# Nanobody substitutions at the interface with UPF0235 protein CMN55_05465

The target is UPF0235 protein CMN55_05465 from Sneathiella.

Target sequence: MTLPVRRGAAGAFLDIRLTPGAAQNRIEEIFMDGDGRVRLKVKVTAIPEKGKANEALVKLLAKSLKCGKGRIEVAAGKLDRNKTVLVLGDPAETEIDIKKWLETV

Starting nanobody (VHH), numbered sequentially along the chain: QVQLVETGGGLVQAGGSLRLSCAASGSTFSDYSFGWFRQAPGKEREFVATISAIGDYTYYADSVKGRFTISRDNGKNMVYLQMHSLKPEDTAIYYCAAWEVGPPPGSEVEFYWGQGTQVTVSS

A model of the two together, with the target as the first chain:
């Protein structure tokens, strides 16, 4: 199965579908979107105002990955529910770490 | 388009200190995250440290944690790497990199690189 993770120049990219204003903060399943791209579905309780949903996404991912928030950044899709998240670090090691992490969520 | 120029490299004895500077121009500095990367001869470019556009969060490679400090000065459009307790294995060309936070979805994140500055640590 294709995974929503790709190696980049500064770490690895993770493709996300974010649902703000949800009942719970949850990392959910991987799915194939209508555009053919594979994404990880994530829900946050924060509303999509003034970057609050993005901040909640970063916090949730950092907690799940057991890393500091400084490692994680919304690199694309700041104003869109479809987002590309950059997880910083050695590109090859980070890609492997994210793939292993996806098996646990 | 952001342009990046690194300065501050040089020859230093093991255990010494050095401060690298990266001047950024041509774009709104506060919209960018920045990082330092390094490449030793015959090796792949490796991550060293980053500082986010938002909240000034920092992240370090394990090999430099506790010895290097990245910072930014938004008023001067400068990024710094303060290096202490330098080791021969820190010898490399150090590159400043920048990427804009928040491009449209589906767009590739574009990285901008400086020309690099040589750091040589003698034993």
């Amino acid at each position: 199965m294709t995974l929503p993770v790709r190696r980049g120049a500064a770490g690895a990219f993770l493709d996300i579908r974010l649902t703000p204003g949800a009942a719970q903060n949850r990392i959910e399943e991987i799915f194939m979107d209508g555009d053919g791209r594979v994404r990880l579905k994530v829900k946050v309780t924060a509303i999509p105002e003034k970057g609050k949903a993005n901040e909640a996404l970063v916090k949730l991912l950092a907690k799940s990955l057991k890393c500091g928030k400084g490692r994680i950044e919304v690199a694309a899709g700041k104003l869109d529910r479809n987002k590309t998240v950059l997880v910083l670090g050695d590109p090859a090691e980070t890609e492997i770490d994210i793939k292993k992490w996806l098996e646990t969520v | 388009q952001v342009q990046l120029v690194e300065t501050g490299g040089g020859l230093v004895q093991a255990g010494g200190s050095l401060r690298l500077s990266c001047a950024a121009s041509g774009s709104t500095f506060s919209d960018y995250s920045f990082g330092w990367f390094r490449q030793a001869p015959g090796k792949e470019r490796e991550f060293v440290a980053t500082i986010s556009a938002i909240g000034d969060y920092t992240y370090y490679a394990d090999s430099v944690k506790g010895r290097f400090t990245i910072s930014r000065d938004n008023g001067k459009n400068m990024v710094y790497l303060q290096m202490h307790s330098l080791k021969p294995e820190d010898t490399a060309i150090y590159y400043c990199a920048a990427w804009e936070v928040g491009p449209p979805p589906g767009s590739e994140v574009e990285f901008y690189w400086g020309q690099g500055t040589q750091v040589t640590v003698s034993s």

All structures and binding effects described here are computed predictions, not measurements.

## 1. G106Y

If the binder is given G106Y in CDR3, it will likely bind the target less well. Gly106 only grazes the target's Arg37, and with tyrosine the complex has no reliable modelled arrangement. The bulky ring may be hard to accommodate in this part of the loop. The starting design remains the reference.

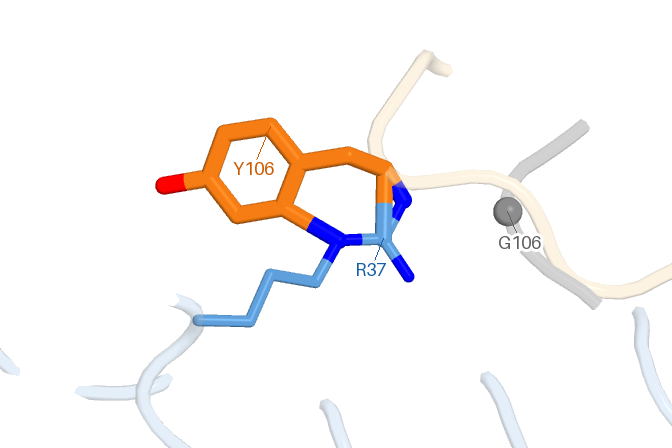
G106Y beside target Arg37, with the old side chain in gray, the new one in orange and target residues in blue. Only one of the repeated predictions is pictured each time, with dashes for its possible hydrogen bonds; only those that persist from model to model count as bonds in the text.

## 2. Y57L and P105S

The binder with Y57L in CDR2 and P105S in CDR3 is predicted to outbind the reference. Tyr57 lies against the target's Lys69 and Gly70, whereas leucine reaches only Gly70. Pro105 packs against target Gly77, Asp80 and Asn82. Serine gives up Gly77 but hydrogen-bonds to Asp80 through both backbone and side chain.

A hydroxyl and a free backbone NH, which proline lacks, plausibly suit this polar patch, although neither substitution is tested alone. Both are carried forward in the new reference.

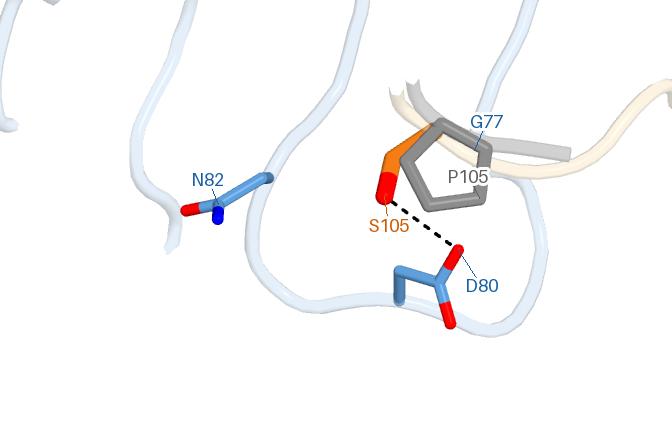
P105S with target Gly77, Asp80 and Asn82.

## 3. T50L

The T50L variant is predicted to be a much weaker binder than the reference. Thr50, in CDR2, rests against Leu88 on a target strand. Leucine might seem a natural partner for that hydrophobic residue, but the variant has no dependable placement on the target, perhaps because the space is too tight for a longer side chain. Thr50 is retained.

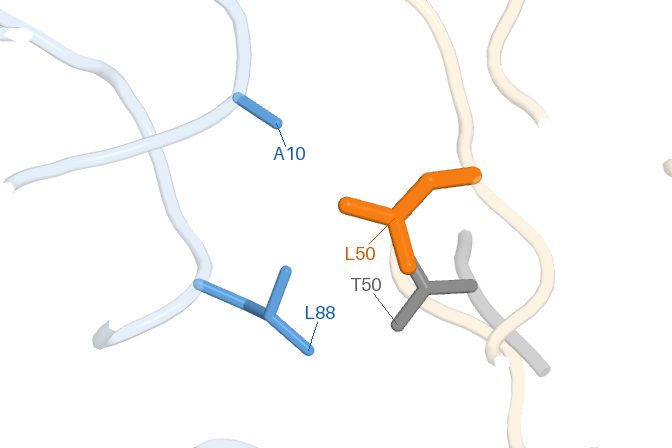
T50L with target Ala10 and Leu88.

## 4. P104K

Modelled in complex with the target, the P104K variant seems to bind about as well as the reference. Proline and lysine both make only marginal contact from this CDR3 position, near target Ala76 and Gly77.

The surrounding contacts shift. Binder Pro103 trades its packing on target Ala76 and its backbone bond with Gly77 for packing on Leu79. Binder Ser105 loses a hydrogen bond to target Asp80, while binder Ser107 gains hydrogen bonds to target Arg6. These changes may offset one another, and the reference is unchanged.

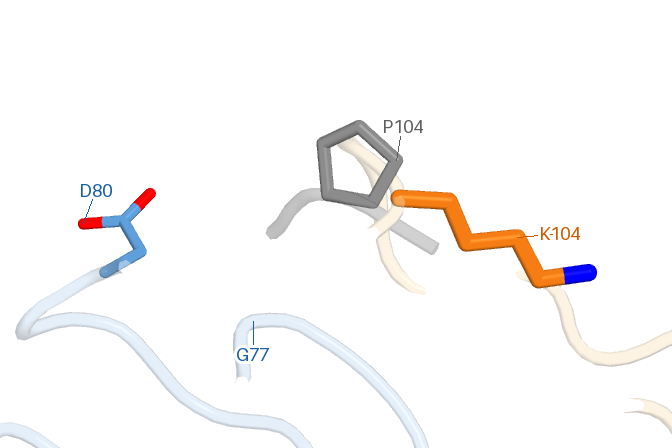
P104K with target Gly77 and Asp80.

## 5. Y59R

If Y59R is tested, it should come out far behind the reference. Tyr59, in CDR2, packs against the target's Gly70, Arg71 and Leu88 and hydrogen-bonds to Arg71. With arginine, no convincing complex emerges. The substitution removes the ring and brings a positive charge close to target Arg71, and either effect could contribute. Tyr59 stays.

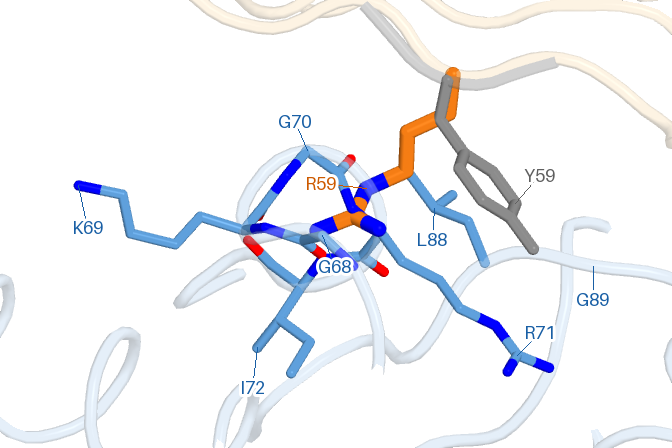
Y59R laid onto the earlier design's pose, with target residues including Gly70, Arg71 and Leu88.

## 6. Y59S and S107D

Given Y59S and S107D, the binder will likely bind the target much less well. Its position on the target becomes uncertain. Serine keeps a hydroxyl at position 59 but is probably too short to cover target Arg71 and Leu88 as tyrosine does. Ser107, in CDR3, only brushes target Ala76, and the effect of aspartate there cannot be separated out. Neither substitution is kept.

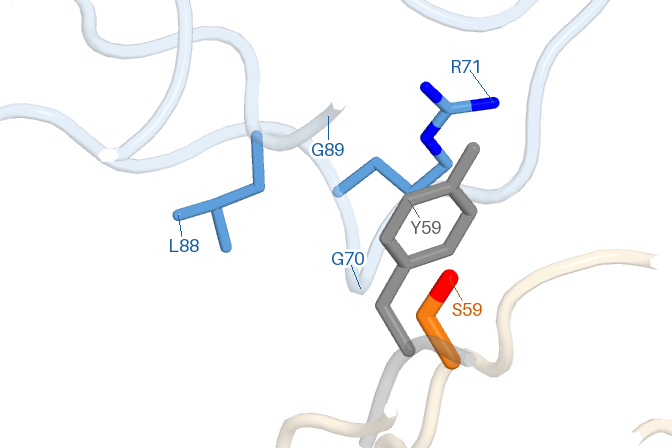
Y59S with target Gly70, Arg71, Leu88 and Gly89.

## 7. P103L

The binder with P103L in CDR3 is predicted to outbind the reference by a wide margin. Pro103 packs against the target's Ala76 and shares a backbone hydrogen bond with Gly77. Leucine keeps both and adds a backbone bond with target Ala75.

Unlike proline, leucine has a backbone NH to donate, which probably improves pairing between CDR3 and this target strand. The gain comes even though binder Ser105 loses a hydrogen bond to target Asp80 and its packing on Asn82, and binder Val109 loses contact with target Ala75. This design becomes the reference.

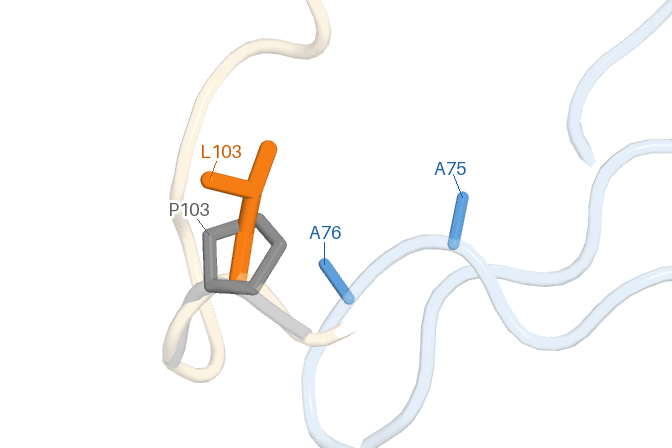
P103L with target Ala75 and Ala76.

## 8. V101T and F111Y

The variant with V101T and F111Y, both in CDR3, is essentially no different from the reference in predicted binding. Threonine, similar in shape to valine, preserves the packing against target Glu73. Phe111 sits against target Ala9, Ala10 and Phe13. Tyrosine keeps the alanine contacts and hydrogen-bonds to the Ala9 backbone, but no longer packs on Phe13. Elsewhere, binder Leu57 gains contact with target Lys69. The pair appears tolerated but is not adopted.

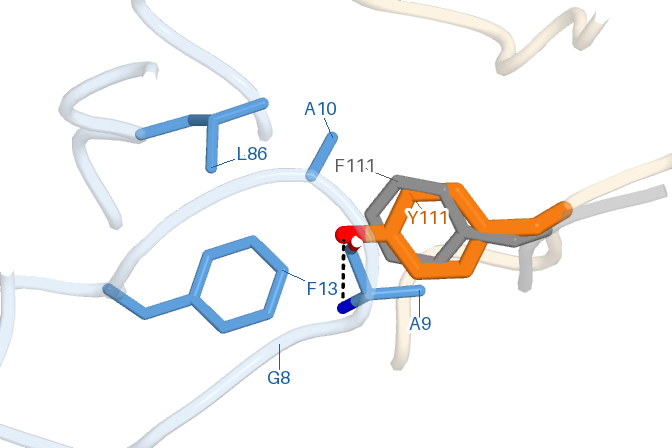
F111Y with target residues including Ala9, Ala10 and Phe13.

## 9. Y59Q and P104I

Modelled with the target, the variant carrying Y59Q and P104I appears to be a much weaker binder. It does not settle into a reliable binding arrangement. Glutamine can form hydrogen bonds but lacks the flat ring that Tyr59 lays against target Gly70, Arg71 and Leu88. Pro104 has little target contact and tolerates lysine, so position 59 is the likelier cause, although the two are not separated. The reference stands.

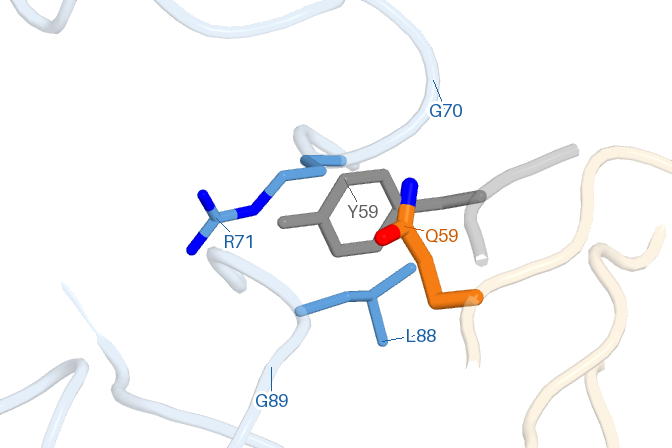
Y59Q with target Gly70, Arg71, Leu88 and Gly89.

## 10. G106D

If G106D is tested, it should come out about level with the reference. Where glycine only grazes target Arg37, aspartate forms salt bridges with Arg37 and Arg39. It also approaches the target's Asp35, and repulsion between these like charges may cancel the benefit. Glycine is apparently not essential here, but it is retained.

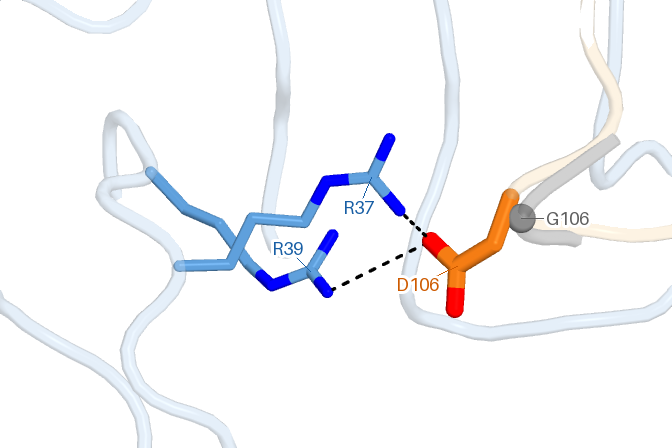
G106D with target Arg37 and Arg39.

## 11. V109I

If the binder is given V109I in CDR3, it will likely bind about as well as before. Val109 packs against the target's Phe13, and the slightly longer isoleucine also reaches Ala75. Both branched hydrophobic residues seem to suit this nonpolar patch, and the added contact brings no clear predicted gain. Val109 stays.

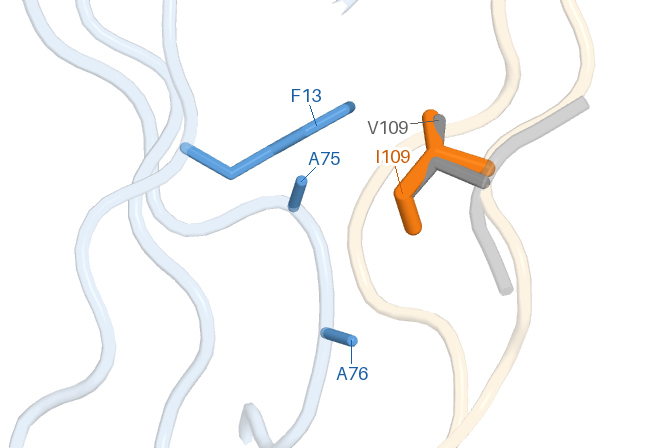
V109I with target Phe13, Ala75 and Ala76.

## 12. Y59E and V109I

The binder with Y59E and V109I is predicted to underperform the reference substantially. Glu59 lies against target Gly68, Gly70 and Arg71, but lacks tyrosine's hydrogen bond to Arg71 and its packing on Leu88. Binder Phe47 loses a backbone hydrogen bond to target Asp90, and binder Leu57 leaves target Gly70.

Added packing in CDR3, of Ile109 on target Ala75 and Thr84 and of Phe111 on target Leu86, does not compensate. Because V109I alone is neutral, Y59E is the probable cause, even though its charge is opposite to that of Arg71. The pair is dropped.

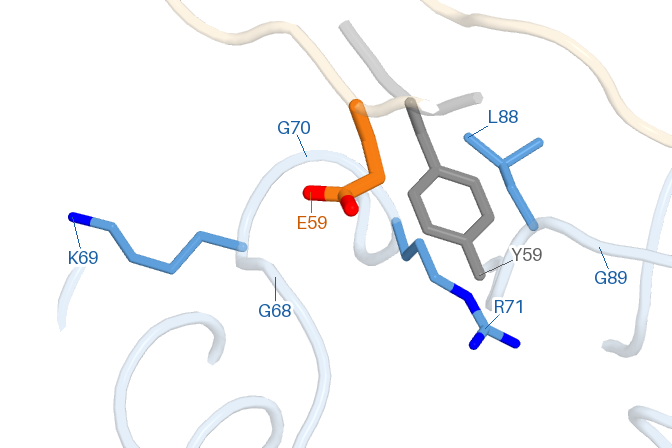
Y59E with target residues including Gly68, Gly70, Arg71 and Leu88.

## 13. F111L

The F111L variant is expected to be a far weaker binder than the reference. Leucine still packs against target Ala9 and Ala10 but loses Phe13, while binder Val109 regains target Ala75. Tyr111 also loses Phe13 in a design that holds level, so that contact alone does not explain the drop. A broad aromatic ring may fill this site better than a branched chain. Phe111 is retained.

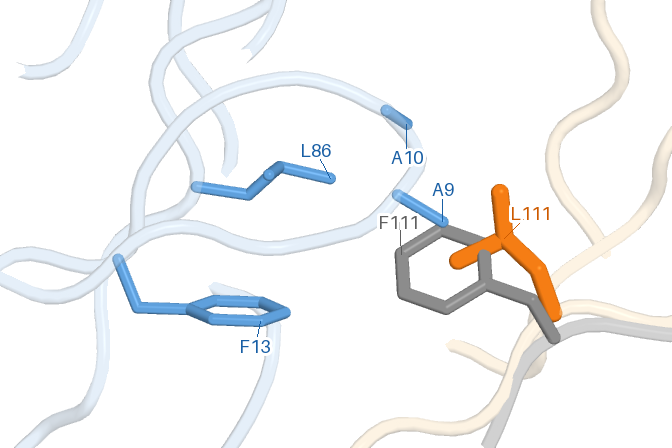
F111L with target Ala9, Ala10, Phe13 and Leu86.

## 14. F111H

In the modelled complex, the F111H variant appears to bind much more weakly than the reference. Histidine keeps phenylalanine's contacts with target Ala9 and Phe13 but loses Ala10. Its ring is smaller and more polar, which probably suits this hydrophobic site poorly. Aromatic character alone seems insufficient, and Phe111 again stays.

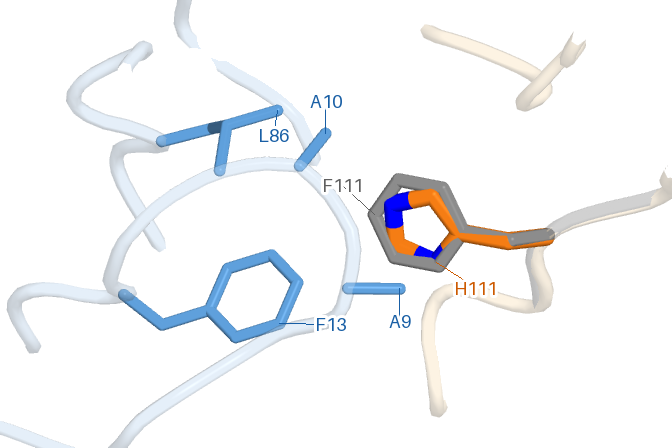
F111H with target Ala9, Ala10, Phe13 and Leu86.

## 15. S52Q

If S52Q is tested, it should come out ahead of the reference. Ser52, in CDR2, scarcely reaches the target's Glu73. Glutamine packs against that residue and hydrogen-bonds to the backbone of target Lys69, Gly70 and Ile72, while binder Leu57 gains contact with Lys69. The longer side chain apparently delivers its amide to backbone groups exposed where a short target helix runs into a strand. This design becomes the reference.

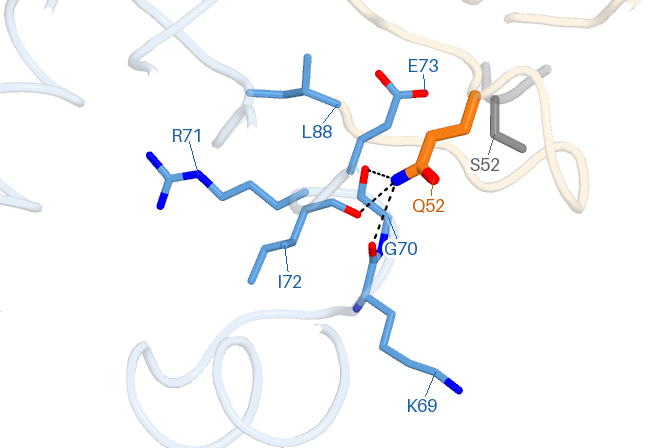
S52Q with target residues including Lys69, Gly70, Ile72 and Glu73.

## 16. Y59P and P104A

Given Y59P and P104A, the binder will likely bind the target far less well. Pro59 touches target Gly70 and Arg71 but has neither tyrosine's hydrogen bond to Arg71 nor its packing on Leu88. Binder Gln52 and Leu57 both lose target Lys69, and binder Trp99 loses target Ala10. Ala104, like the proline it replaces, has only marginal contact. The loss probably stems from position 59, though it is not isolated here. Neither substitution is kept.

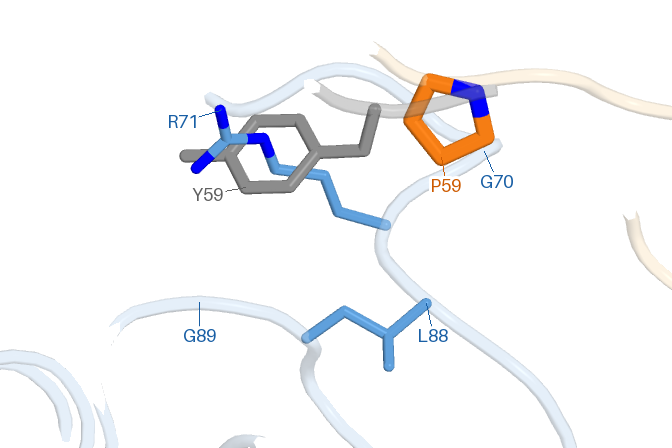
Y59P with target Gly70, Arg71, Leu88 and Gly89.

## 17. T50Y and Q52S

The binder with T50Y and Q52S is predicted to fall well short of the reference. Tyr50 keeps threonine's contact with target Leu88 and adds packing and a hydrogen bond to Glu73. Ser52, however, has no lasting target contact, so glutamine's bonds to the target backbone disappear. Binder Leu57 leaves target Lys69 and Gly70, binder Tyr59 loses its hydrogen bond to target Arg71, and framework Glu44 approaches the like-charged target Asp90.

Reversing S52Q presumably explains part of the drop, and the large ring at position 50 may also displace CDR2. The reference is unchanged.

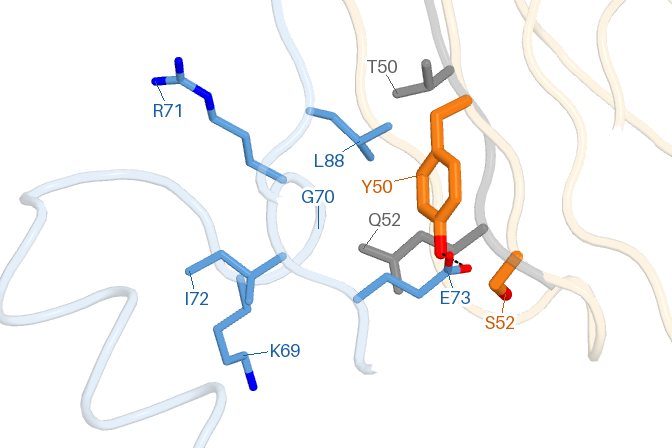
Q52S and T50Y with target residues including Lys69, Gly70, Ile72, Glu73 and Leu88.

## 18. L103I

The L103I variant is about equal to the reference in predicted binding. Isoleucine preserves leucine's backbone hydrogen bonds with target Ala75 and Gly77 and its packing against Ala76. This supports the inference that backbone pairing matters more here than the exact branching of the side chain. Leu103 is retained.

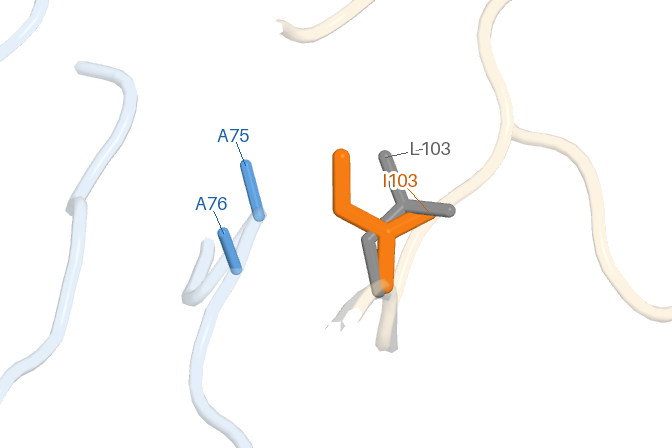
L103I with target Ala75 and Ala76.

## Final design

The best design overall is design 15, which carries S52Q, Y57L, P103L and P105S. It is predicted to bind far better than the starting nanobody, and its interface is modelled with confidence.

Final sequence: QVQLVETGGGLVQAGGSLRLSCAASGSTFSDYSFGWFRQAPGKEREFVATIQAIGDLTYYADSVKGRFTISRDNGKNMVYLQMHSLKPEDTAIYYCAAWEVGLPSGSEVEFYWGQGTQVTVSS

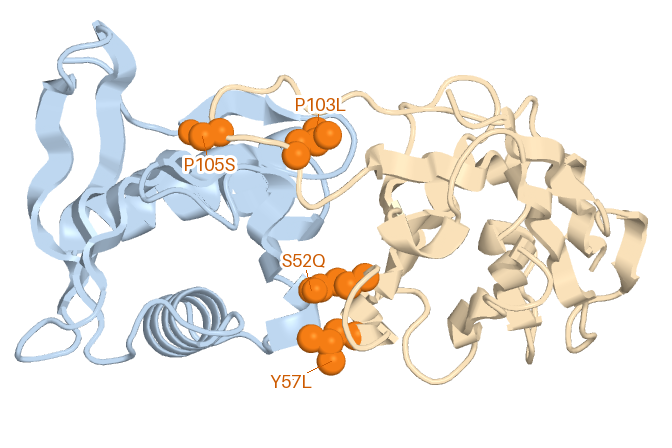
The whole final complex, with the target in pale blue, the binder in pale orange and side chains that differ from the start as orange spheres.

## What the target favors

The predictions favor hydrogen bonding to the target's exposed backbone. In CDR3, Gly102 and Leu103 pair with target Ala75 and Gly77, and position 103 does best with a hydrophobic residue that has a free NH, either leucine or isoleucine. In CDR2, the long amide side chain of Gln52 reaches the backbone of target Lys69, Gly70 and Ile72. Leu57 beside target Lys69 and Gly70, and Ser105 beside target Asp80, are favored as a pair.

The predictions also favor large aromatic rings at two binder positions: Tyr59 against target Arg71 and Leu88, and phenylalanine, or possibly tyrosine, at 111 beside target Ala9, Ala10 and Phe13. Compact Thr50 suits target Leu88, and valine or isoleucine at 109 suits target Phe13. Binder Ser33 and Trp99 hydrogen-bond to target Glu73, and framework Phe37 and Phe47 add packing, but none of these is varied.

The changes to avoid, according to the models, are replacing Tyr59, enlarging Thr50, returning to proline at 103 or serine at 52, and placing leucine or histidine at 111 or tyrosine at 106. Charged residues at the edge of the interface, such as Lys104 or Asp106 in the binder, are tolerated but offer no predicted gain.